Substitutions in a minibinder against the ribonuclease VapC

The target was the ribonuclease VapC from Cyanobacteriota, and the binder was a three-helix minibinder of 64 residues.

Target sequence: MINKYLLDTNILIYYFYDEAEVQPIFDEIEAGDAEAFYSPISWVELLCYPALTEEQANELREFLRLIKCVSLTESVLDRAAQIRRDYRLKLGDGVIAACALVEGCVLVTRNAKDFKRVDGLTILNPFD

Starting binder sequence: QSPEEYEREKQKEFLKYFLRYLAEARSGGGADLRQGRADFRAFAEKFDLPESEVRDFEAFIAQF

The predicted pose of the binder on its target:
Amino acid sequence: MINKYLLDTNILIYYFYDEAEVQPIFDEIEAGDAEAFYSPISWVELLCYPALTEEQANELREFLRLIKCVSLTESVLDRAAQIRRDYRLKLGDGVIAACALVEGCVLVTRNAKDFKRVDGLTILNPFD
Amino acid sequence: QSPEEYEREKQKEFLKYFLRYLAEARSGGGADLRQGRADFRAFAEKFDLPESEVRDFEAFIAQF
Repeated sequence: MINKYLLDTNILIYYFYDEAEVQPIFDEIEAGDAEAFYSPISWVELLCYPALTEEQANELREFLRLIKCVSLTESVLDRAAQIRRDYRLKLGDGVIAACALVEGCVLVTRNAKDFKRVDGLTILNPFD
Repeated sequence: QSPEEYEREKQKEFLKYFLRYLAEARSGGGADLRQGRADFRAFAEKFDLPESEVRDFEAFIAQF
């Protein structure tokens, strides 16, 4: 059994720039000892700034294509709706949490505070 | 430095500071967000970005 990690947007950014705190997690992934995912929310968050050049956007897309994006199935969407109702998370955070729960991932994030109240969600903050 | 090299450096530096600022905004703010803003403004000064562009960027980040 290998770990499954759902990478929040801030963790994807830190990996993009080889930050030391996330390196152990990405060593596992690169060795094939863990499986990595992100939610579609992170694609949007990384690529939504209007003044990105085509070259910059393509660099980010190439990076994101190396990692599996969780599909927004009915199960994920229903779970996100429940999470938003039950815990009053922002919509994007609710979708991220739902992706992690449905896919059976540990949520890797620097913002553990907002996600701690979601029952059943396992959280790893590499900066602790 | 050719105009093409200058523009390439500017775009690479912008992407770096944009992503760092975004990461800090998504992490809940505080001292790291203030540092991200300061670093972006230093970049903007280095590359002589119009104040209107700086404000547009900051307004965009504030939505997160």

The site on VapC was formed by several helices and their adjoining loops, and included nonpolar, aromatic and charged side chains. All structures and binding outcomes described here were computed, not measured. Each design was built on the baseline, meaning the best design up to that point, and compared with it.

1. Phe18Ile replaced an aromatic ring in binder helix 1 with a smaller, branched side chain. The starting design could not be placed reliably on VapC, so the contacts of its residues were unknown. The substitution was predicted to impair binding and was dropped. The variant's placement was also uncertain, leaving the cause open.

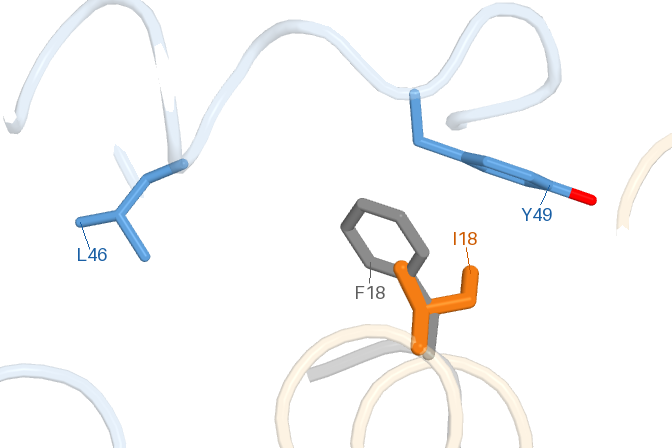
Phe18Ile, with the old side chain in gray, the new one in orange and target residues Leu46 and Tyr49 in blue. Dashes in these pictures mark polar contacts in a single prediction; the text follows the consensus of the predictions, so the two can differ.

2. Lys12Thr exchanged a long, positively charged residue of helix 1, with no assignable partner, for a short polar one. Computed binding was essentially unchanged, and the baseline kept Lys12. The binding mode remained unresolved, but the result suggested that little depended on this charge.

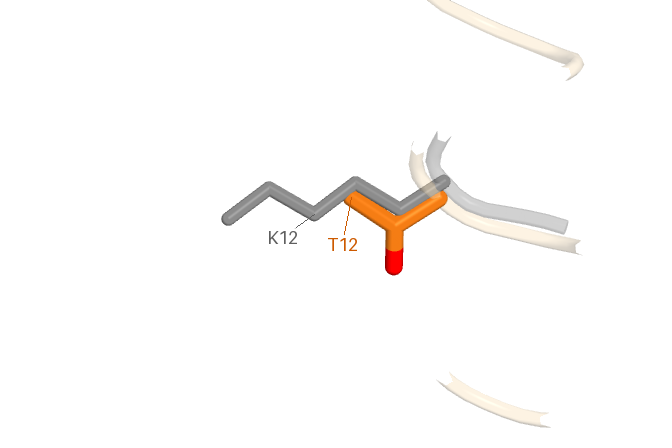
Lys12Thr, with no target residue near enough to be drawn.

3. Phe18Asp put a short acidic side chain in place of the helix 1 phenylalanine, whose partners were still unknown. The change was computed to be unfavorable and was not kept. No dependable contacts emerged, although the isoleucine and aspartate results together suggested that the large ring was useful.

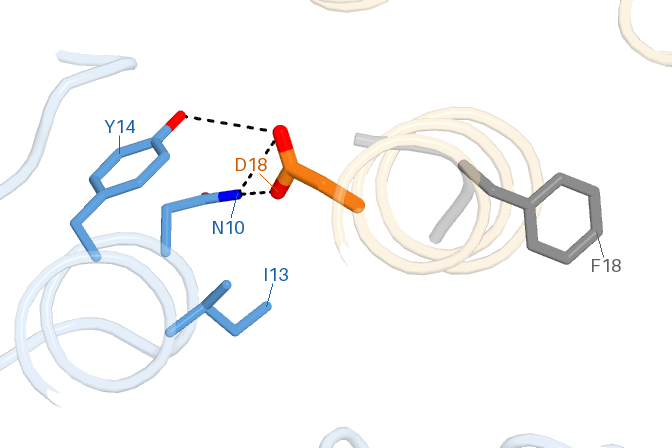
Phe18Asp near target Asn10, Ile13 and Tyr14, with the old binder superimposed on the new pose.

4. Leu19Phe enlarged a helix 1 residue of undetermined contacts while keeping it hydrophobic. Computed binding went down, so Leu19 stayed. A rigid ring may have been harder to accommodate than leucine, but there was no trustworthy complex in which to check this.

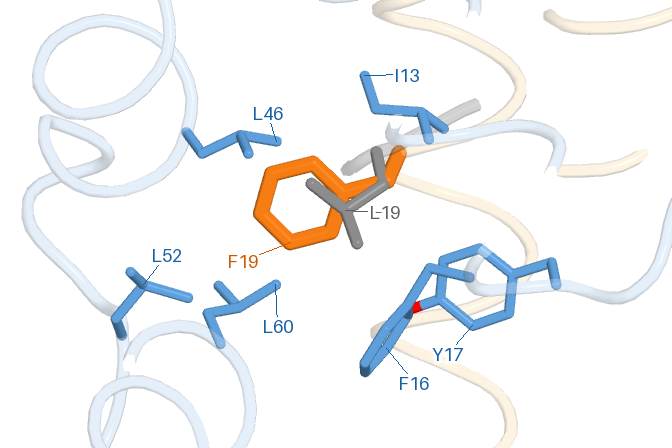
Leu19Phe among target Ile13, Phe16, Tyr17, Leu46, Leu52 and Leu60.

5. Ser27Gln lengthened a small polar residue at the end of helix 1, again without established partners. This was predicted to weaken binding, and serine was retained. The binder's position stayed uncertain, so contacts could not explain the result.

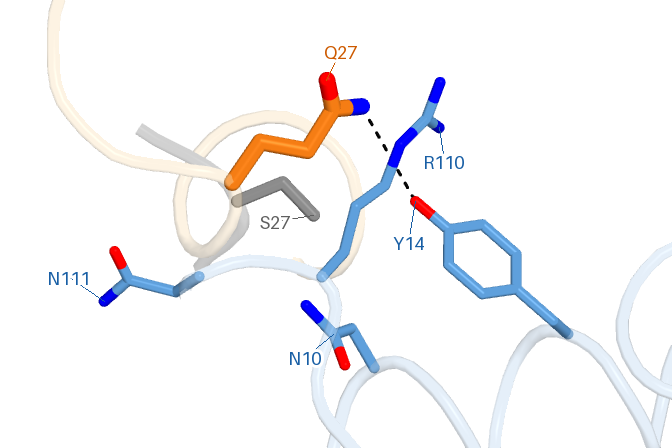
Ser27Gln beside target Asn10, Tyr14, Arg110 and Asn111.

6. Ala23Leu added nonpolar bulk to helix 1 in place of a methyl group whose surroundings were not yet defined. The substitution was computed to be unfavorable and was discarded. Leu23 could not be located reliably either, and crowding was only a possible cause.

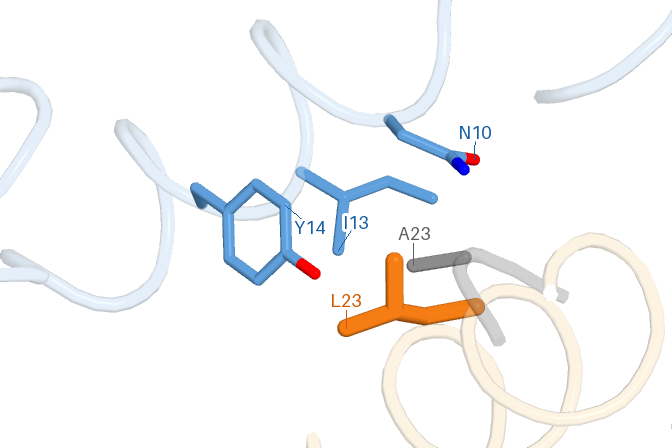
Ala23Leu with target Asn10, Ile13 and Tyr14.

7. Phe60His replaced a helix 3 phenylalanine, whose contacts were unknown, with a smaller, more polar ring. It was predicted to improve binding, and this design became the baseline. The binder now adopted a well-defined position, with His60 resting against target Cys48 and Tyr49. Histidine may have suited a partly exposed spot by offering a flat packing surface that also tolerated water.

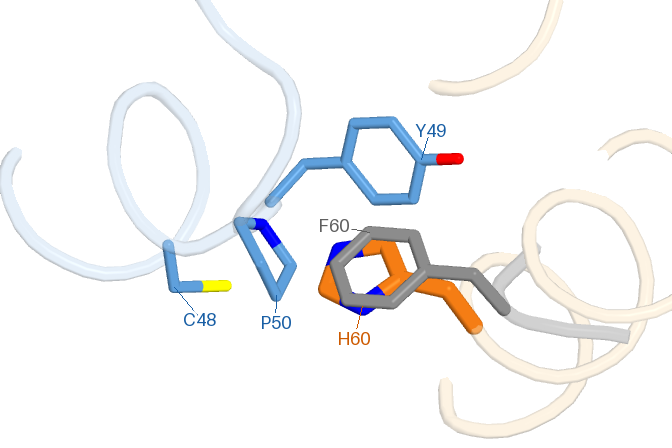
Phe60His next to target Cys48, Tyr49 and Pro50.

8. Leu22Glu introduced a negative charge into helix 1 where leucine had packed against target Ile13 and Leu46. The modelled interface deteriorated, and Leu22 was kept. The variant had no reliable binding mode, probably because a carboxylate was costly to bury against nonpolar side chains.

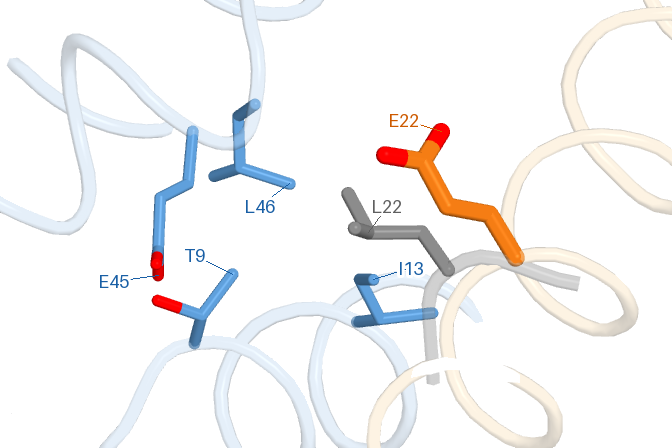
Leu22Glu with target Thr9, Ile13, Glu45 and Leu46.

9. Arg26Asn in helix 1 was combined with Phe57Glu in helix 3. Arg26 had formed salt bridges with target Asp8, Glu45 and Asp93 and a backbone hydrogen bond with Asn10, while Phe57 had lain against target Tyr49. Computed binding went down sharply, and neither substitution was retained. The complex became ill-defined. A short, neutral asparagine could hardly have replaced arginine in the acidic cluster, and glutamate removed a hydrophobic partner for Tyr49, but the two effects could not be separated.

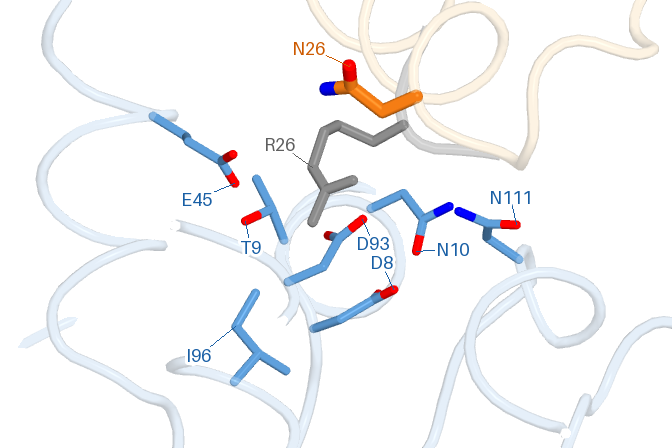
Arg26Asn amid target residues including Asp8, Asn10, Glu45 and Asp93.

10. Leu19His placed a polar ring in helix 1 where leucine had nestled among target Ile13, Phe16, Tyr17 and Leu60. It was predicted to impair binding severely, and the baseline stood. No credible placement remained. Taken with Leu19Phe, this suggested that the hydrophobic patch preferred the shape of leucine as well as its nonpolar character.

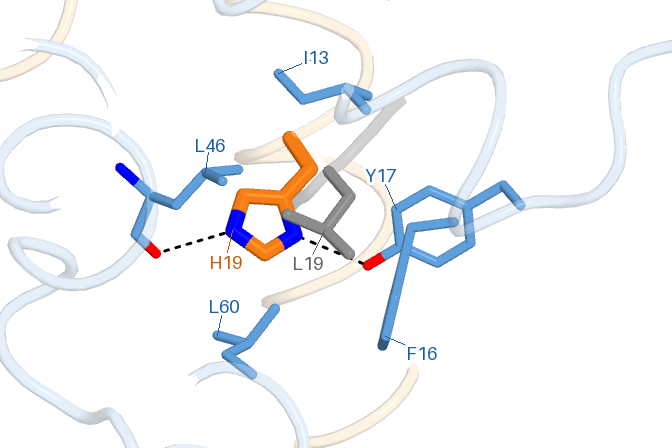
Leu19His among target Ile13, Phe16, Tyr17, Leu46 and Leu60.

11. Ala23Met put a long, flexible side chain on helix 1 where alanine had sat against target Asn10, Ile13 and Tyr14. The modelled interface deteriorated greatly, and alanine stayed. The binder lost its defined position, plausibly because the helix approached the target too closely here to admit even a flexible extension.

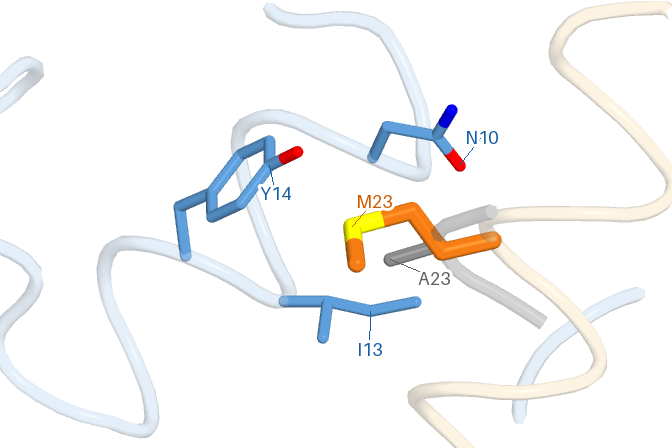
Ala23Met facing target Asn10, Ile13 and Tyr14.

12. Asp32Ile made a helix 2 residue hydrophobic where the aspartate had had no consistent contact with VapC. Computed binding went up, and Ile32 joined His60 in the baseline. The isoleucine packed against target Arg110. The gain probably came from this added contact, since arginine offers methylene groups and a flat face for packing despite its charge.

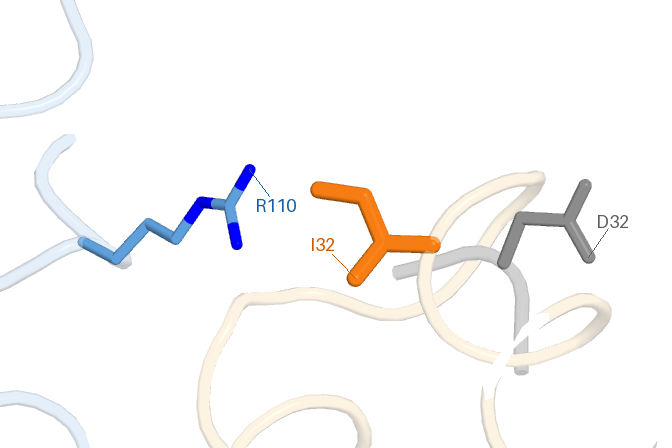
Asp32Ile and target Arg110, with the old binder superimposed on the new pose.

13. Ala23Trp set a bulky indole ring at the point where the helix 1 alanine had met target Asn10, Ile13 and Tyr14. The change was computed to be highly unfavorable and was dropped. The complex could no longer be modelled with confidence, consistent with a ring too large for the space.

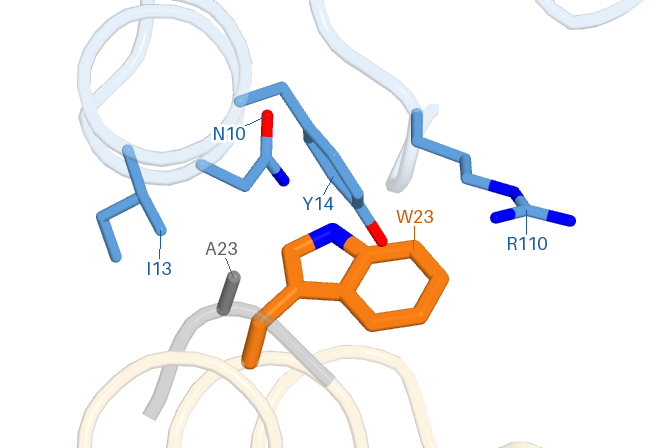
Ala23Trp with target Asn10, Ile13, Tyr14 and Arg110.

14. Ala23Ile in helix 1 was paired with Phe57Arg in helix 3. The alanine had contacted target Asn10, Ile13 and Tyr14, and the phenylalanine target Tyr49. Together the substitutions were predicted to weaken binding greatly, and neither was carried forward. No new contacts could be assigned. Crowding at position 23 would have matched the earlier designs, although the new charge at position 57 might also have contributed.

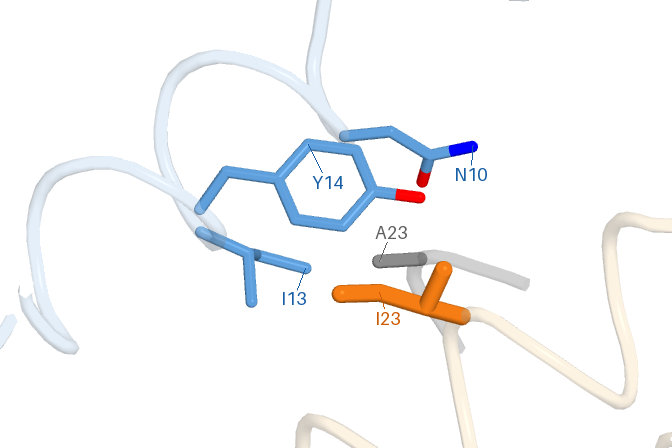
Ala23Ile beside target Asn10, Ile13 and Tyr14.

15. Ala23Gln brought a polar amide to the helix 1 position where alanine had touched target Asn10, Ile13 and Tyr14. Computed binding fell steeply, and the baseline was unchanged. The binder had no settled orientation. Because aliphatic, aromatic and polar replacements had all fared poorly, size was the likeliest common cause.

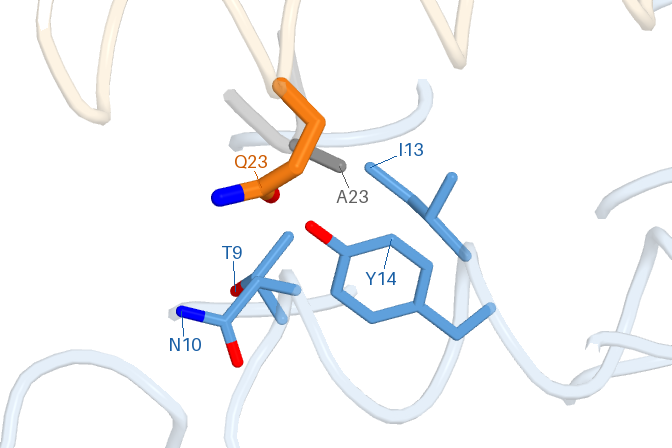
Ala23Gln near target Thr9, Asn10, Ile13 and Tyr14.

16. Phe57Val shortened the helix 3 side chain that had packed against target Tyr49, keeping it nonpolar. The modelled interface improved greatly, and Val57 entered the baseline. Valine still contacted Tyr49, while elsewhere binder Gln11 lost a hydrogen bond to target Gln56 and binder Phe18 lost its packing with target Leu52. These contacts did not explain the gain. The smaller side chain may have let the binder settle more comfortably around Tyr49.

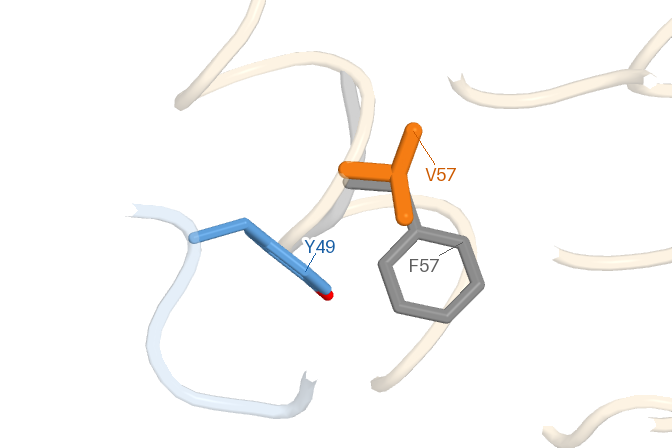
Phe57Val with target Tyr49.

17. Arg20Leu and Glu24Ala together removed charged residues from successive turns of helix 1. Arg20 had formed a salt bridge with target Glu19, and Glu24 had made a hydrogen bond to target Tyr14 and a salt bridge with target Arg110. The pair was predicted to strengthen binding, and both were adopted. Leu20 lay against target Tyr14 and Tyr17, whereas Ala24 only grazed Tyr14. Covering the tyrosine rings may have outweighed the lost salt bridges, which often contribute little when exposed to water, but neither substitution was examined alone.

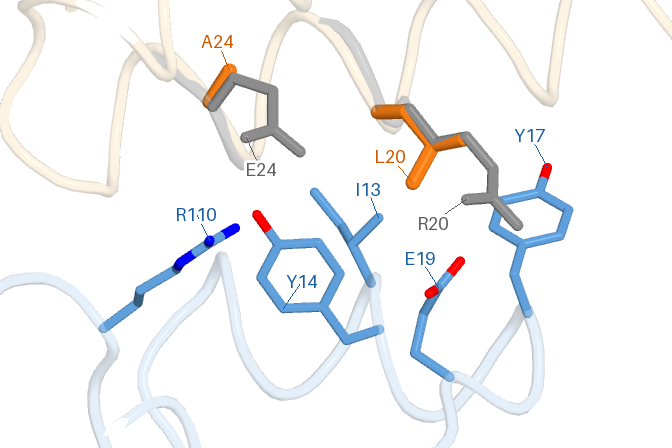
Arg20Leu and Glu24Ala with target Ile13, Tyr14, Tyr17, Glu19 and Arg110.

18. Asp56Glu lengthened an acidic residue of helix 3 that had made only marginal contact with target Tyr49. Predicted binding stayed about the same, and Asp56 was kept. Glutamate also just brushed Tyr49, so the same charge at the edge of the interface presumably made little difference.

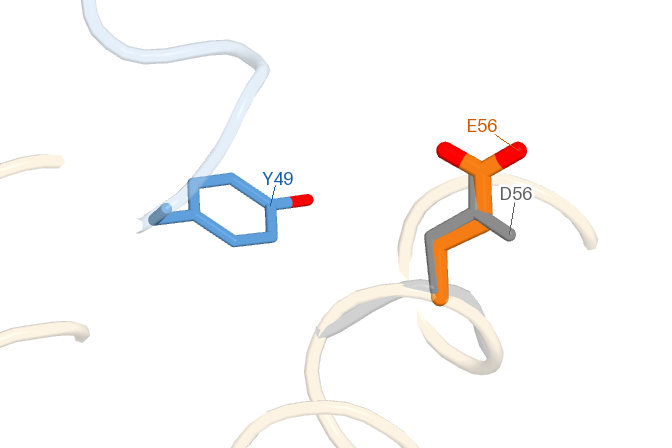
Asp56Glu near target Tyr49.

Design 17 was the best overall, carrying Arg20Leu, Glu24Ala, Asp32Ile, Phe57Val and Phe60His. It was predicted to bind far better than the starting design, and its interface was modelled with confidence.

Final binder sequence: QSPEEYEREKQKEFLKYFLLYLAAARSGGGAILRQGRADFRAFAEKFDLPESEVRDVEAHIAQF

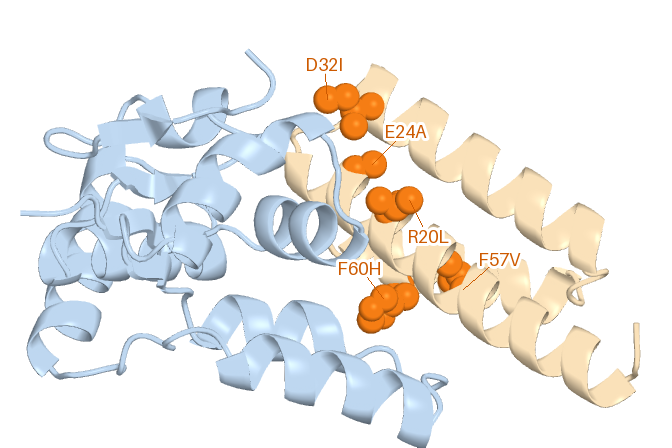
The whole final complex, with VapC in pale blue, the binder in pale orange and the side chains that differ from the start as orange spheres.

The predictions favored an interface carried mainly by binder helix 1, with aliphatic side chains against the target's hydrophobic surface. Leu19 met target Ile13, Phe16, Tyr17 and Leu60, and Leu22 met Ile13 and Leu46. Leu20, favored together with Ala24, covered target Tyr14 and Tyr17. Position 23 called for a very small residue, and no replacement tried matched alanine. Near the end of the helix, the long, positive Arg26 reached target Asp8, Glu45 and Asp93, although its contribution was never isolated. The small, polar Ser27 hydrogen-bonded to target Asn10, and toward the other end Gln11 again hydrogen-bonded to target Gln56 in the final model.

A second patch centered on target Tyr49, which was surrounded by binder Phe14, Phe18, Val57 and His60. Here the predictions favored phenylalanine at position 18, a compact nonpolar residue at 57 and histidine over phenylalanine at 60. On helix 2, they favored a hydrophobic residue at 32 against target Arg110. They disfavored added bulk at binder position 23, rings at 19, a negative charge at 18 or 22 and the longer glutamine at 27. Removal of Arg26 and a charge at position 57 also appeared best avoided, though that evidence came only from paired substitutions.